Antibody variants against lumazine synthase

A glutamate on a helix near the target's C-terminus sits at the heart of this site, with the starting antibody's CDR-H3 loop gathered around it. The target is 6,7-dimethyl-8-ribityllumazine synthase, an enzyme of riboflavin biosynthesis, from a Gemmatimonadota bacterium. The binder is an antibody Fv, made of a VH and a VL chain. All structures here are computational predictions, and the outcomes are calculated from their interfaces rather than measured.

Target sequence: MVTGQLERSARERLLEAGLGTESITALYVPGAWDLPQAAMTIADTDRYDVIIAIGCVIRGETAHFDYVAGHASDGLGRVALKVGIPIVFGVLTTDDADQAIARADPNGANKGAEFAEAALEMITLYESHGDDQES

Starting design: VH: QVQLVQSGAEVKKPGASVKVSCKGSGHTRRYRFVHWVRQAPGQRLEWIGEIDEKPLKTKYNQKFKGRVTLTVDISASTAYMELSSLRSEDTAVYYCARSRNLGWLSIWGQGTLVTVSS VL: DVVMTQSPLSLPVTPGEPASISCRSSQSLVYNRTYDLLNWYLQKPGQSPQLLIYGASNRASGVPDRFSGSGSGTDFTLKISRVEAEDVGVYYCMQAKQYPRTFGQGTKVEIK

Modelled complex:
Amino acid sequence: MVTGQLERSARERLLEAGLGTESITALYVPGAWDLPQAAMTIADTDRYDVIIAIGCVIRGETAHFDYVAGHASDGLGRVALKVGIPIVFGVLTTDDADQAIARADPNGANKGAEFAEAALEMITLYESHGDDQES
Amino acid sequence: QVQLVQSGAEVKKPGASVKVSCKGSGHTRRYRFVHWVRQAPGQRLEWIGEIDEKPLKTKYNQKFKGRVTLTVDISASTAYMELSSLRSEDTAVYYCARSRNLGWLSIWGQGTLVTVSS
Amino acid sequence: DVVMTQSPLSLPVTPGEPASISCRSSQSLVYNRTYDLLNWYLQKPGQSPQLLIYGASNRASGVPDRFSGSGSGTDFTLKISRVEAEDVGVYYCMQAKQYPRTFGQGTKVEIK
Repeated sequence: MVTGQLERSARERLLEAGLGTESITALYVPGAWDLPQAAMTIADTDRYDVIIAIGCVIRGETAHFDYVAGHASDGLGRVALKVGIPIVFGVLTTDDADQAIARADPNGANKGAEFAEAALEMITLYESHGDDQES
Repeated sequence: QVQLVQSGAEVKKPGASVKVSCKGSGHTRRYRFVHWVRQAPGQRLEWIGEIDEKPLKTKYNQKFKGRVTLTVDISASTAYMELSSLRSEDTAVYYCARSRNLGWLSIWGQGTLVTVSS
Repeated sequence: DVVMTQSPLSLPVTPGEPASISCRSSQSLVYNRTYDLLNWYLQKPGQSPQLLIYGASNRASGVPDRFSGSGSGTDFTLKISRVEAEDVGVYYCMQAKQYPRTFGQGTKVEIK
């Protein structure tokens, strides 16, 4: 539900920038814990210019939230340093579902669009400065 | 540095086909999009289409309605444009050009004159 | 298709004087906060086009400082601060946001 809205908002921003629908691929994983492994596998195919890793981790009764959110963050960071394309961290971490819904709301914070904006900025950065790494 | 060398001029009759080659030298891998642009005498530049070398996807200007086919031979660093059912108004200089992701045509071939006459 | 409209179509100049070329698109070319997907090319007599300006305002490698680009959204300008004899040719704007990619009509710059 929340991640679905994040994905729709990200997709809409990418289309607005001029990307065609065939340039956007959506792949689904069971949860935020699985994002680092999936991102690495997809990046290793060399078929993509950027990955937006979308997830939502809501704090529960226990401290388990910190482990899942921290692991997703650390893992995606490690993958990003290893692979040659940008990885955008699109994981919401909130205290409850209402906060997550509000952040995903396209008429409010619209975080999915912000994730897409970050992806576009990273592509721009690599376009400008990538030449030095190939010589 | 990176250079694009196109095949030589061609003279064709209406209804025939032409296939123009575009061979890259140097480190072309970063410029993975190969575009084709033509220029009829005294006319503006006209974009024909592009092929992304990885994952081998094409985009075509619908003006050519399936008369154009873009291909690449990655191992030979050579792109091809084939234009079929030639008409006299297809007489033009045909350029290949390469770009990175954002589409500015950084590297151009020398052009290939294709003349279509009865 | 995005229509690109250049003005003027013919621009006779005296060496040493400035020149200015306008390009307007029928749709916004904004990609992100860094780039508008608008490029400028120069085609010198008998030559292939060459990239001058990318992303509306960025000079390509090897392009002299006298060339500058500006504008955003739908309205763009190429300026040459002091025209030199080697600057003659046809200048084209091109949008790279929508398919098909489209060029302006060209502006022929020549010495009067």

Numbering runs sequentially along each chain and follows no antibody scheme. Binder positions are marked VH or VL, and the central glutamate is the target's Glu127. Each trial makes a mutation in the baseline, meaning the best design so far.

1. What does VH Pro55Asp do in CDR-H2, where the proline only grazes the target's Arg47? Prediction: affinity is about the same, and the baseline stays. The aspartate finds no lasting partner, although neighbouring VH Lys54 now rests against the target's Arg47, hydrogen-bonds to the backbone of Tyr48 and forms a salt bridge with Asp49. These added contacts bring no evident benefit, and placing an acid near an arginine does not ensure that they pair.

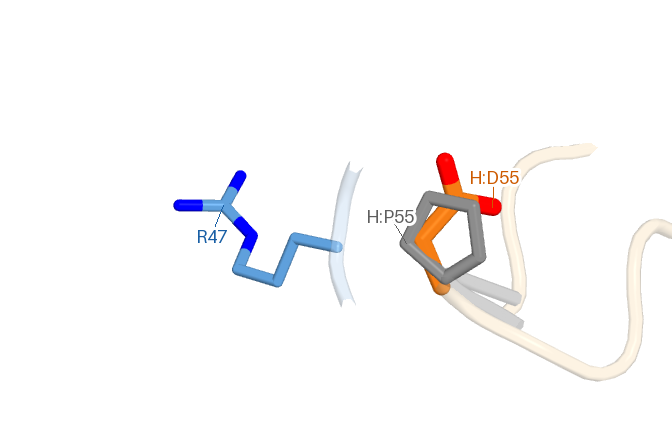
VH Pro55Asp beside the target's Arg47, with the old side chain in gray, the new one in orange and the target in blue. These views use one predicted model apiece and draw its polar contacts as dashes; a bond that most other predictions lack is treated as absent in the text.

2. In CDR-H3, VH Asn101 hydrogen-bonds to the target's Asp49 and, through its own backbone, to Glu127. How does VH Asn101Arg fare between these acids? Prediction: the variant is a far poorer predicted binder and is set aside. It cannot be placed reliably on the target, so its contacts are unknown. The charge looks suitable, but arginine may be too long for the space available.

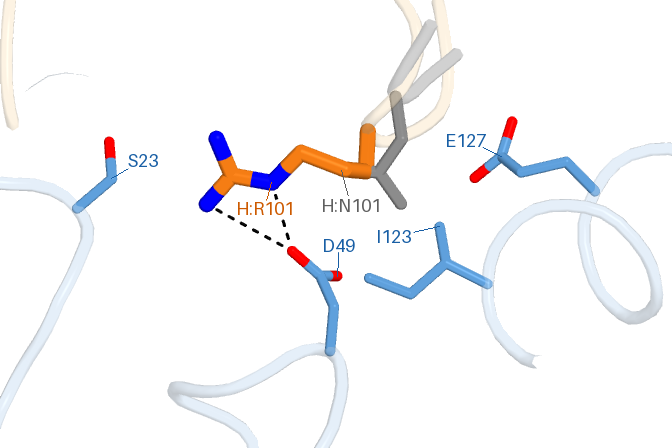
VH Asn101Arg with the target's Ser23, Asp49, Ile123 and Glu127.

3. What follows from VL Arg33Asp, which replaces a CDR-L1 arginine that lies against the target's Glu121 and forms a salt bridge with it? Prediction: modelled affinity is much lower, and the arginine is kept. No dependable binding arrangement emerges. Reversing the charge probably turns attraction into repulsion, on a helix that carries Glu117 as well as Glu121.

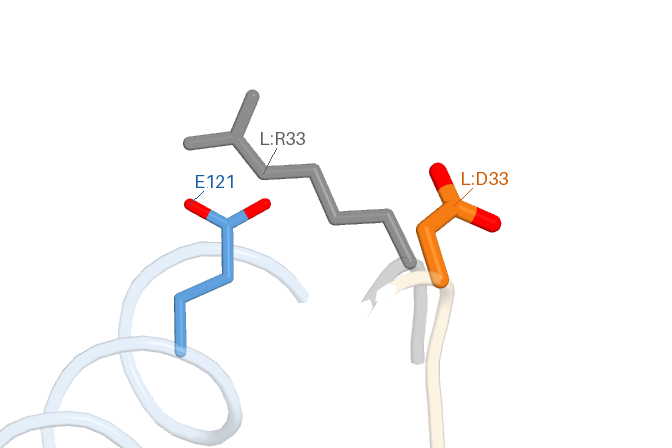
VL Arg33Asp next to the target's Glu121.

4. Next door, VL Asn32 hydrogen-bonds to the target's Thr124 and to the backbone of Leu120. What is the effect of VL Asn32Asp, which exchanges the amide for an acid of similar shape? Prediction: the mutation is expected to diminish binding sharply and is not retained. The variant's position on the target is uncertain. Aspartate cannot donate a hydrogen bond to a backbone carbonyl as asparagine can, and its charge is probably unwelcome so close to an acidic helix.

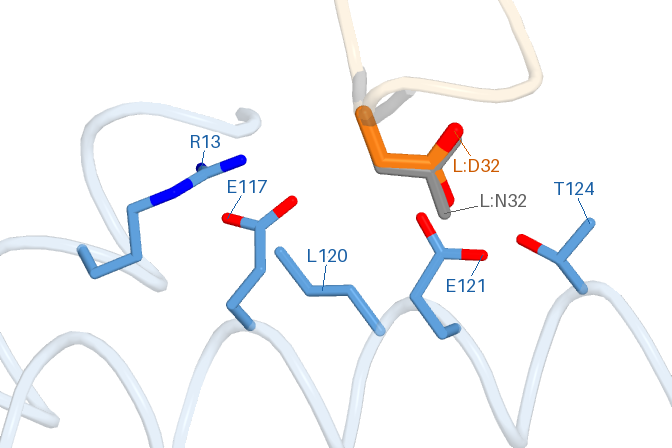
VL Asn32Asp laid onto the baseline's pose, among the target's Arg13, Glu117, Leu120, Glu121 and Thr124.

5. VH Arg100, in CDR-H3, leans on the target's Glu127, hydrogen-bonds to that residue's backbone and forms a salt bridge with Asp131. What happens with VH Arg100Pro? Prediction: computed affinity is lower, so the baseline stands. The modelled complex is too uncertain to show new contacts. Proline offers neither the charge nor the hydrogen-bond donors of arginine, and its ring may also bend the loop away from Glu127.

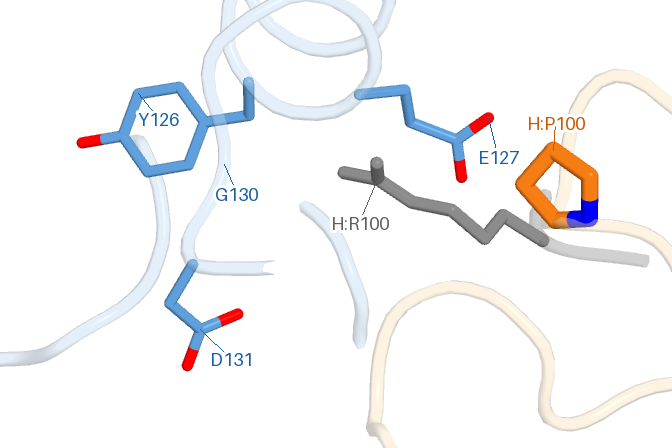
VH Arg100Pro with the target's Tyr126, Glu127, Gly130 and Asp131.

6. How does the design respond to VH Pro55Asn, a neutral amide in place of the CDR-H2 proline that brushes the target's Arg47? Prediction: binding is essentially unchanged, and the proline remains. The asparagine makes no consistent contact, while elsewhere VH Arg100 gains a hydrogen bond to the backbone of the target's Gly130. With aspartate and asparagine both tolerated, this position appears to contribute little to the interface.

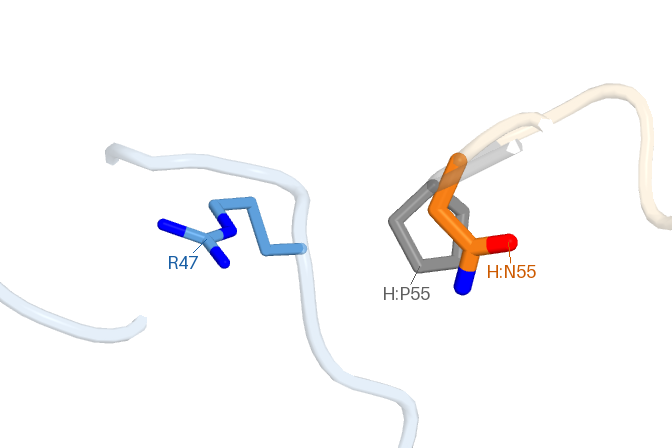
VH Pro55Asn near the target's Arg47.

7. VH Leu102 of CDR-H3 nestles against the target's Ile123 and Glu127. What does VH Leu102Lys do here? Prediction: it gives a much poorer predicted binder, and leucine stays. The variant has no well-defined placement. Although lysine could in principle pair with the glutamate, the surface formed by Ile123 and the carbon stem of Glu127 probably suits a nonpolar partner, and burying a charge against it would be costly.

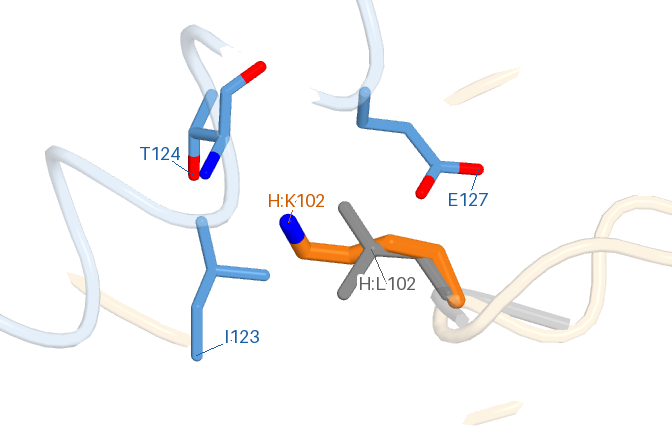
VH Leu102Lys superimposed on the baseline's pose, with the target's Ile123, Thr124 and Glu127.

8. What about VH Asn101His, which puts a polar ring where asparagine bonds to the target's Asp49 and, by its backbone, to Glu127? Prediction: the mutation is expected to diminish binding, leaving the baseline as it is. No trustworthy contacts can be assigned. Histidine can form hydrogen bonds, but its rigid ring may fit this space badly, as the long arginine may have.

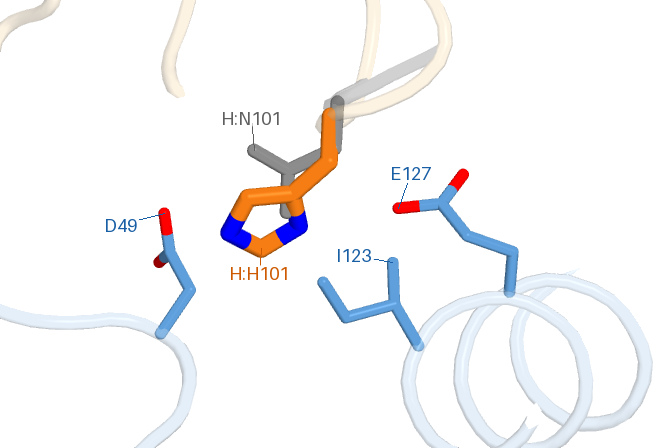
VH Asn101His with the target's Asp49, Ile123 and Glu127.

9. In CDR-L1, VL Tyr31 covers the target's Ala17 and Leu120 while its backbone hydrogen-bonds to Arg13. How does VL Tyr31Leu compare? Prediction: modelled affinity is far lower, and the tyrosine is retained. The antibody no longer settles into a clear position. Leucine is hydrophobic too, so the likely loss is the reach and flat face of the ring, which spans parts of the target that are distant in sequence.

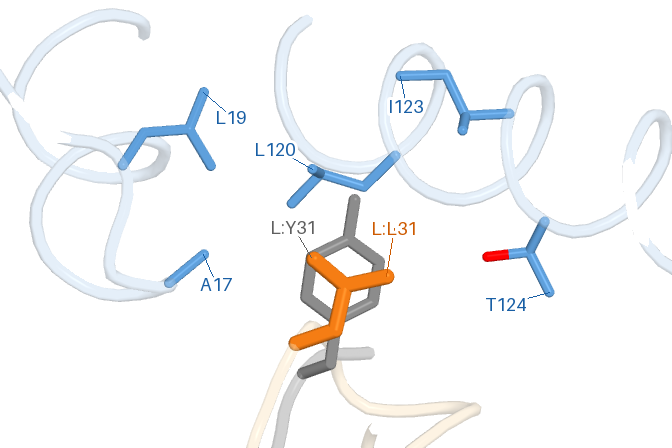
VL Tyr31Leu among the target's Ala17, Leu19, Leu120, Ile123 and Thr124.

10. VH Lys59, in CDR-H2, lies alongside the target's Glu22 in a salt bridge. What comes of exchanging one basic residue for another in VH Lys59Arg? Prediction: the variant is a comparable predicted binder and does not replace the baseline. Arginine keeps the same hold on Glu22 and adds a hydrogen bond to the target's Ser23. Elsewhere, VH Arg100 gains packing against the target's Asp131, and VL Arg33 loses its packing against Glu121. Either positive side chain seems to serve here.

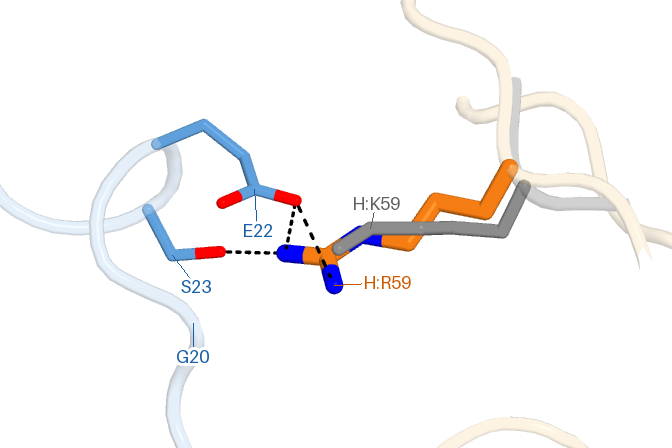
VH Lys59Arg with the target's Gly20, Glu22 and Ser23.

11. What does VH Leu102Asn do, placing an uncharged polar group of similar size where leucine meets the target's Ile123 and Glu127? Prediction: it is expected to diminish binding greatly and is dropped. Its binding geometry is unresolved. Since a neutral amide and a charged lysine both fare badly, the likeliest shared cause is the loss of leucine's hydrophobic packing.

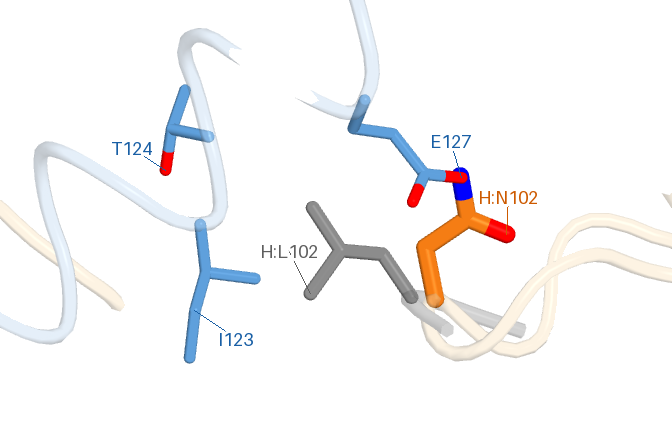
VH Leu102Asn laid onto the baseline's pose, beside the target's Ile123, Thr124 and Glu127.

12. VL Asn32Ser shortens the side chain that hydrogen-bonds to the target's Thr124 and Leu120 backbone. How does the design fare? Prediction: computed affinity is higher, and this variant becomes the baseline. Serine gives up those bonds and sits against Leu120. Its neighbour VL Arg33 now lies against the target's Glu117 and bonds to it through its own backbone, while losing its packing on Glu121. VH Lys57 also loses a hydrogen bond to the backbone of the target's Glu22. A small, neutral residue may let CDR-L1 seat more comfortably on the helix, without the charge that aspartate brings.

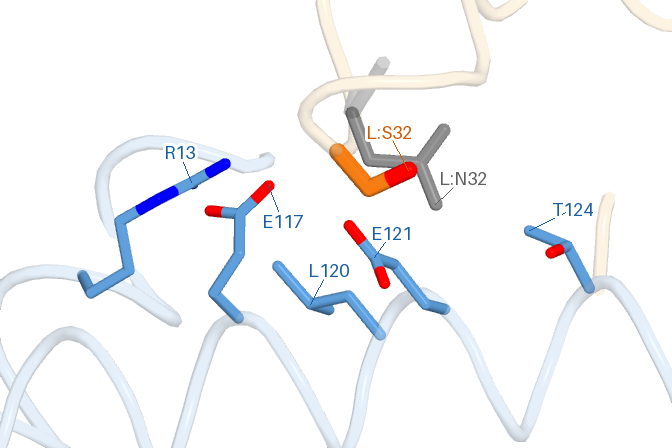
VL Asn32Ser with the target's Arg13, Glu117, Leu120, Glu121 and Thr124.

13. In the new baseline, VL Thr34 of CDR-L1 makes only glancing contact with the target's Glu121. What results from VL Thr34Lys? Prediction: the variant is a far poorer predicted binder, so threonine is kept. The lysine forms no stable contact with the target. Elsewhere, VH Lys54 gains a salt bridge with the target's Asp46, and VH Asn101 comes to rest against Asp49. These contacts do not explain the large drop.

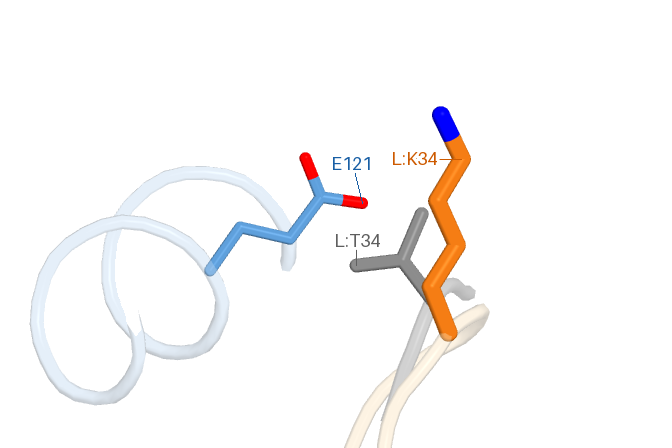
VL Thr34Lys near the target's Glu121.

14. VH Asn101 now holds the target only by a hydrogen bond from its backbone to Glu127. What happens when VH Asn101Leu makes the side chain nonpolar? Prediction: the mutation is expected to boost binding greatly, and it joins VL Ser32 in the baseline. Leucine keeps the backbone bond and presses against the target's Asp49. VH Lys54 gains packing and a salt bridge with the target's Asp46, and VH Arg100 pairs with Glu127, while VH Arg30 loses a hydrogen bond to the Gly130 backbone. Leucine branches much as asparagine does, so it may fill a space that arginine and histidine fit poorly, with no polar group to strip of water.

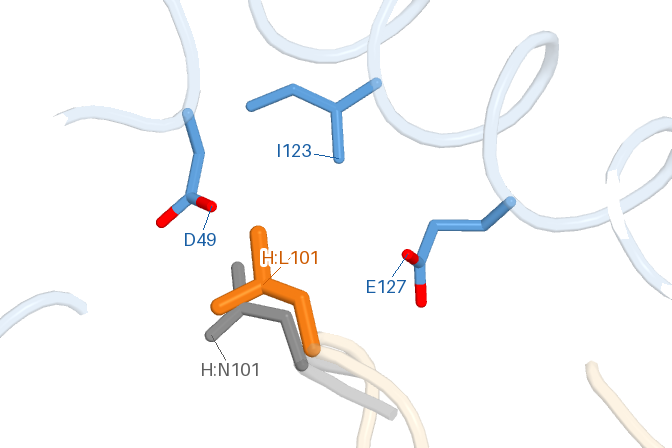
VH Asn101Leu with the target's Asp49, Ile123 and Glu127.

15. What is the effect of VL Ser32Arg, which brings a long, basic side chain to the spot where serine touches the target's Leu120? Prediction: modelled affinity is much lower, and serine stays. The variant cannot be positioned with confidence. Arginine probably crowds a tight junction between loop and helix. Taken with the aspartate and asparagine versions, this suggests that the position needs to be both small and uncharged.

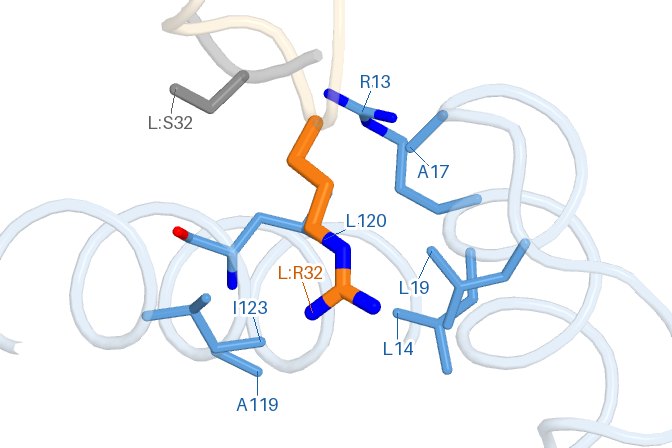
VL Ser32Arg superimposed on the baseline's pose, among target residues including Arg13, Leu14, Ala17, Leu120 and Ile123.

16. Over in CDR-H1, VH Tyr31 just skims Asp131 in the target's C-terminal tail. What does VH Tyr31Leu do? Prediction: it yields a better predicted binder, which becomes the baseline. The leucine lies against the target's Asp132, and more of the tail is engaged. Framework residue VH Val2 meets the target's Gln133, VH Gly26 forms a backbone-to-backbone hydrogen bond with Glu134, and VH Thr28 bonds to the backbone of Asp131. The salt bridge between VH Arg100 and the target's Glu127 is lost. Removing a bulky, little-used ring may give the tail room to lie along CDR-H1.

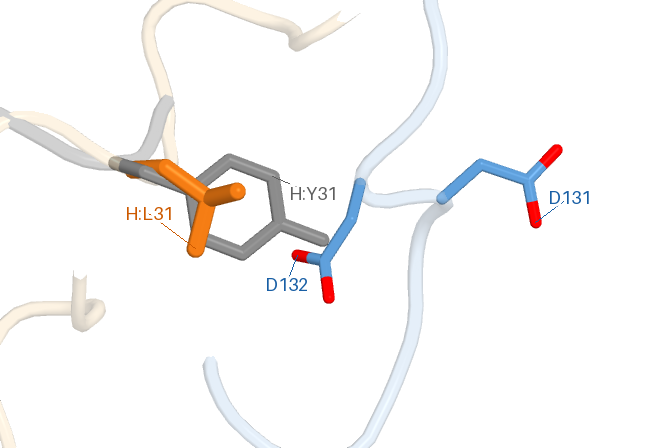
VH Tyr31Leu with the target's Asp131 and Asp132.

The best design overall carries VH Tyr31Leu/Asn101Leu and VL Asn32Ser. Its predicted affinity is far higher than that of the starting design, and its interface is modelled with confidence.

Final design: VH: QVQLVQSGAEVKKPGASVKVSCKGSGHTRRLRFVHWVRQAPGQRLEWIGEIDEKPLKTKYNQKFKGRVTLTVDISASTAYMELSSLRSEDTAVYYCARSRLLGWLSIWGQGTLVTVSS VL: DVVMTQSPLSLPVTPGEPASISCRSSQSLVYSRTYDLLNWYLQKPGQSPQLLIYGASNRASGVPDRFSGSGSGTDFTLKISRVEAEDVGVYYCMQAKQYPRTFGQGTKVEIK

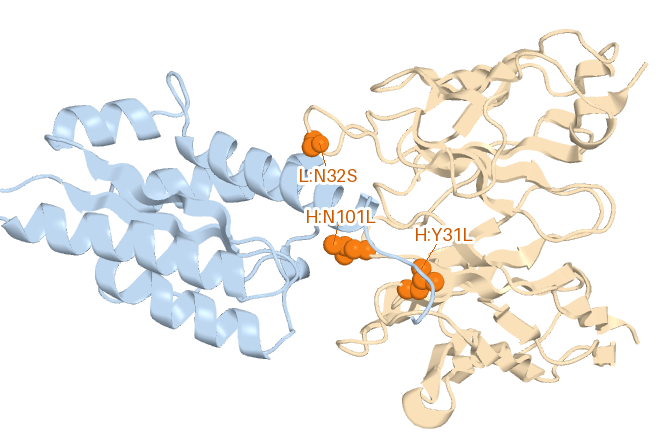
The whole final complex, with the target in pale blue, the binder in pale orange and the side chains that differ from the start as orange spheres.

What does this target want from a binder? The predictions favor a closely fitted, largely nonpolar centre with basic residues around it. In CDR-H3, that means leucine at VH 102 against the target's Ile123, Thr124 and Glu127, and leucine at VH 101 against Asp49. Both leucines hydrogen-bond to Glu127 through their backbones, while VH Arg100 and VH Trp104 flank it. In CDR-L1, the predictions favor tyrosine's ring at VL 31, across the target's Ala17, Leu120 and Thr124, and a small, neutral serine at VL 32.

Around this centre, positive charge is favored where it has an acidic partner. VL Arg33 pairs with the target's Glu117 and Glu121, VH Arg100 with Asp132, and either lysine or arginine at VH 59 with Glu22. VH Arg32 and VH Lys54 also form modelled salt bridges, with the target's Asp49 and Asp46 respectively, though no trial tests them. Leucine is preferred to tyrosine at VH 31, beside the target's tail, whereas VH 55 is indifferent to the residues tried.

The predictions argue against adding positive charge merely because the site is acidic: arginine at VH 101 or VL 32 and lysine at VH 102 or VL 34 all lower predicted affinity sharply. They also disfavor aspartate at VL 32 or VL 33, leucine at VL 31, proline at VH 100, histidine at VH 101 and a polar side chain at VH 102.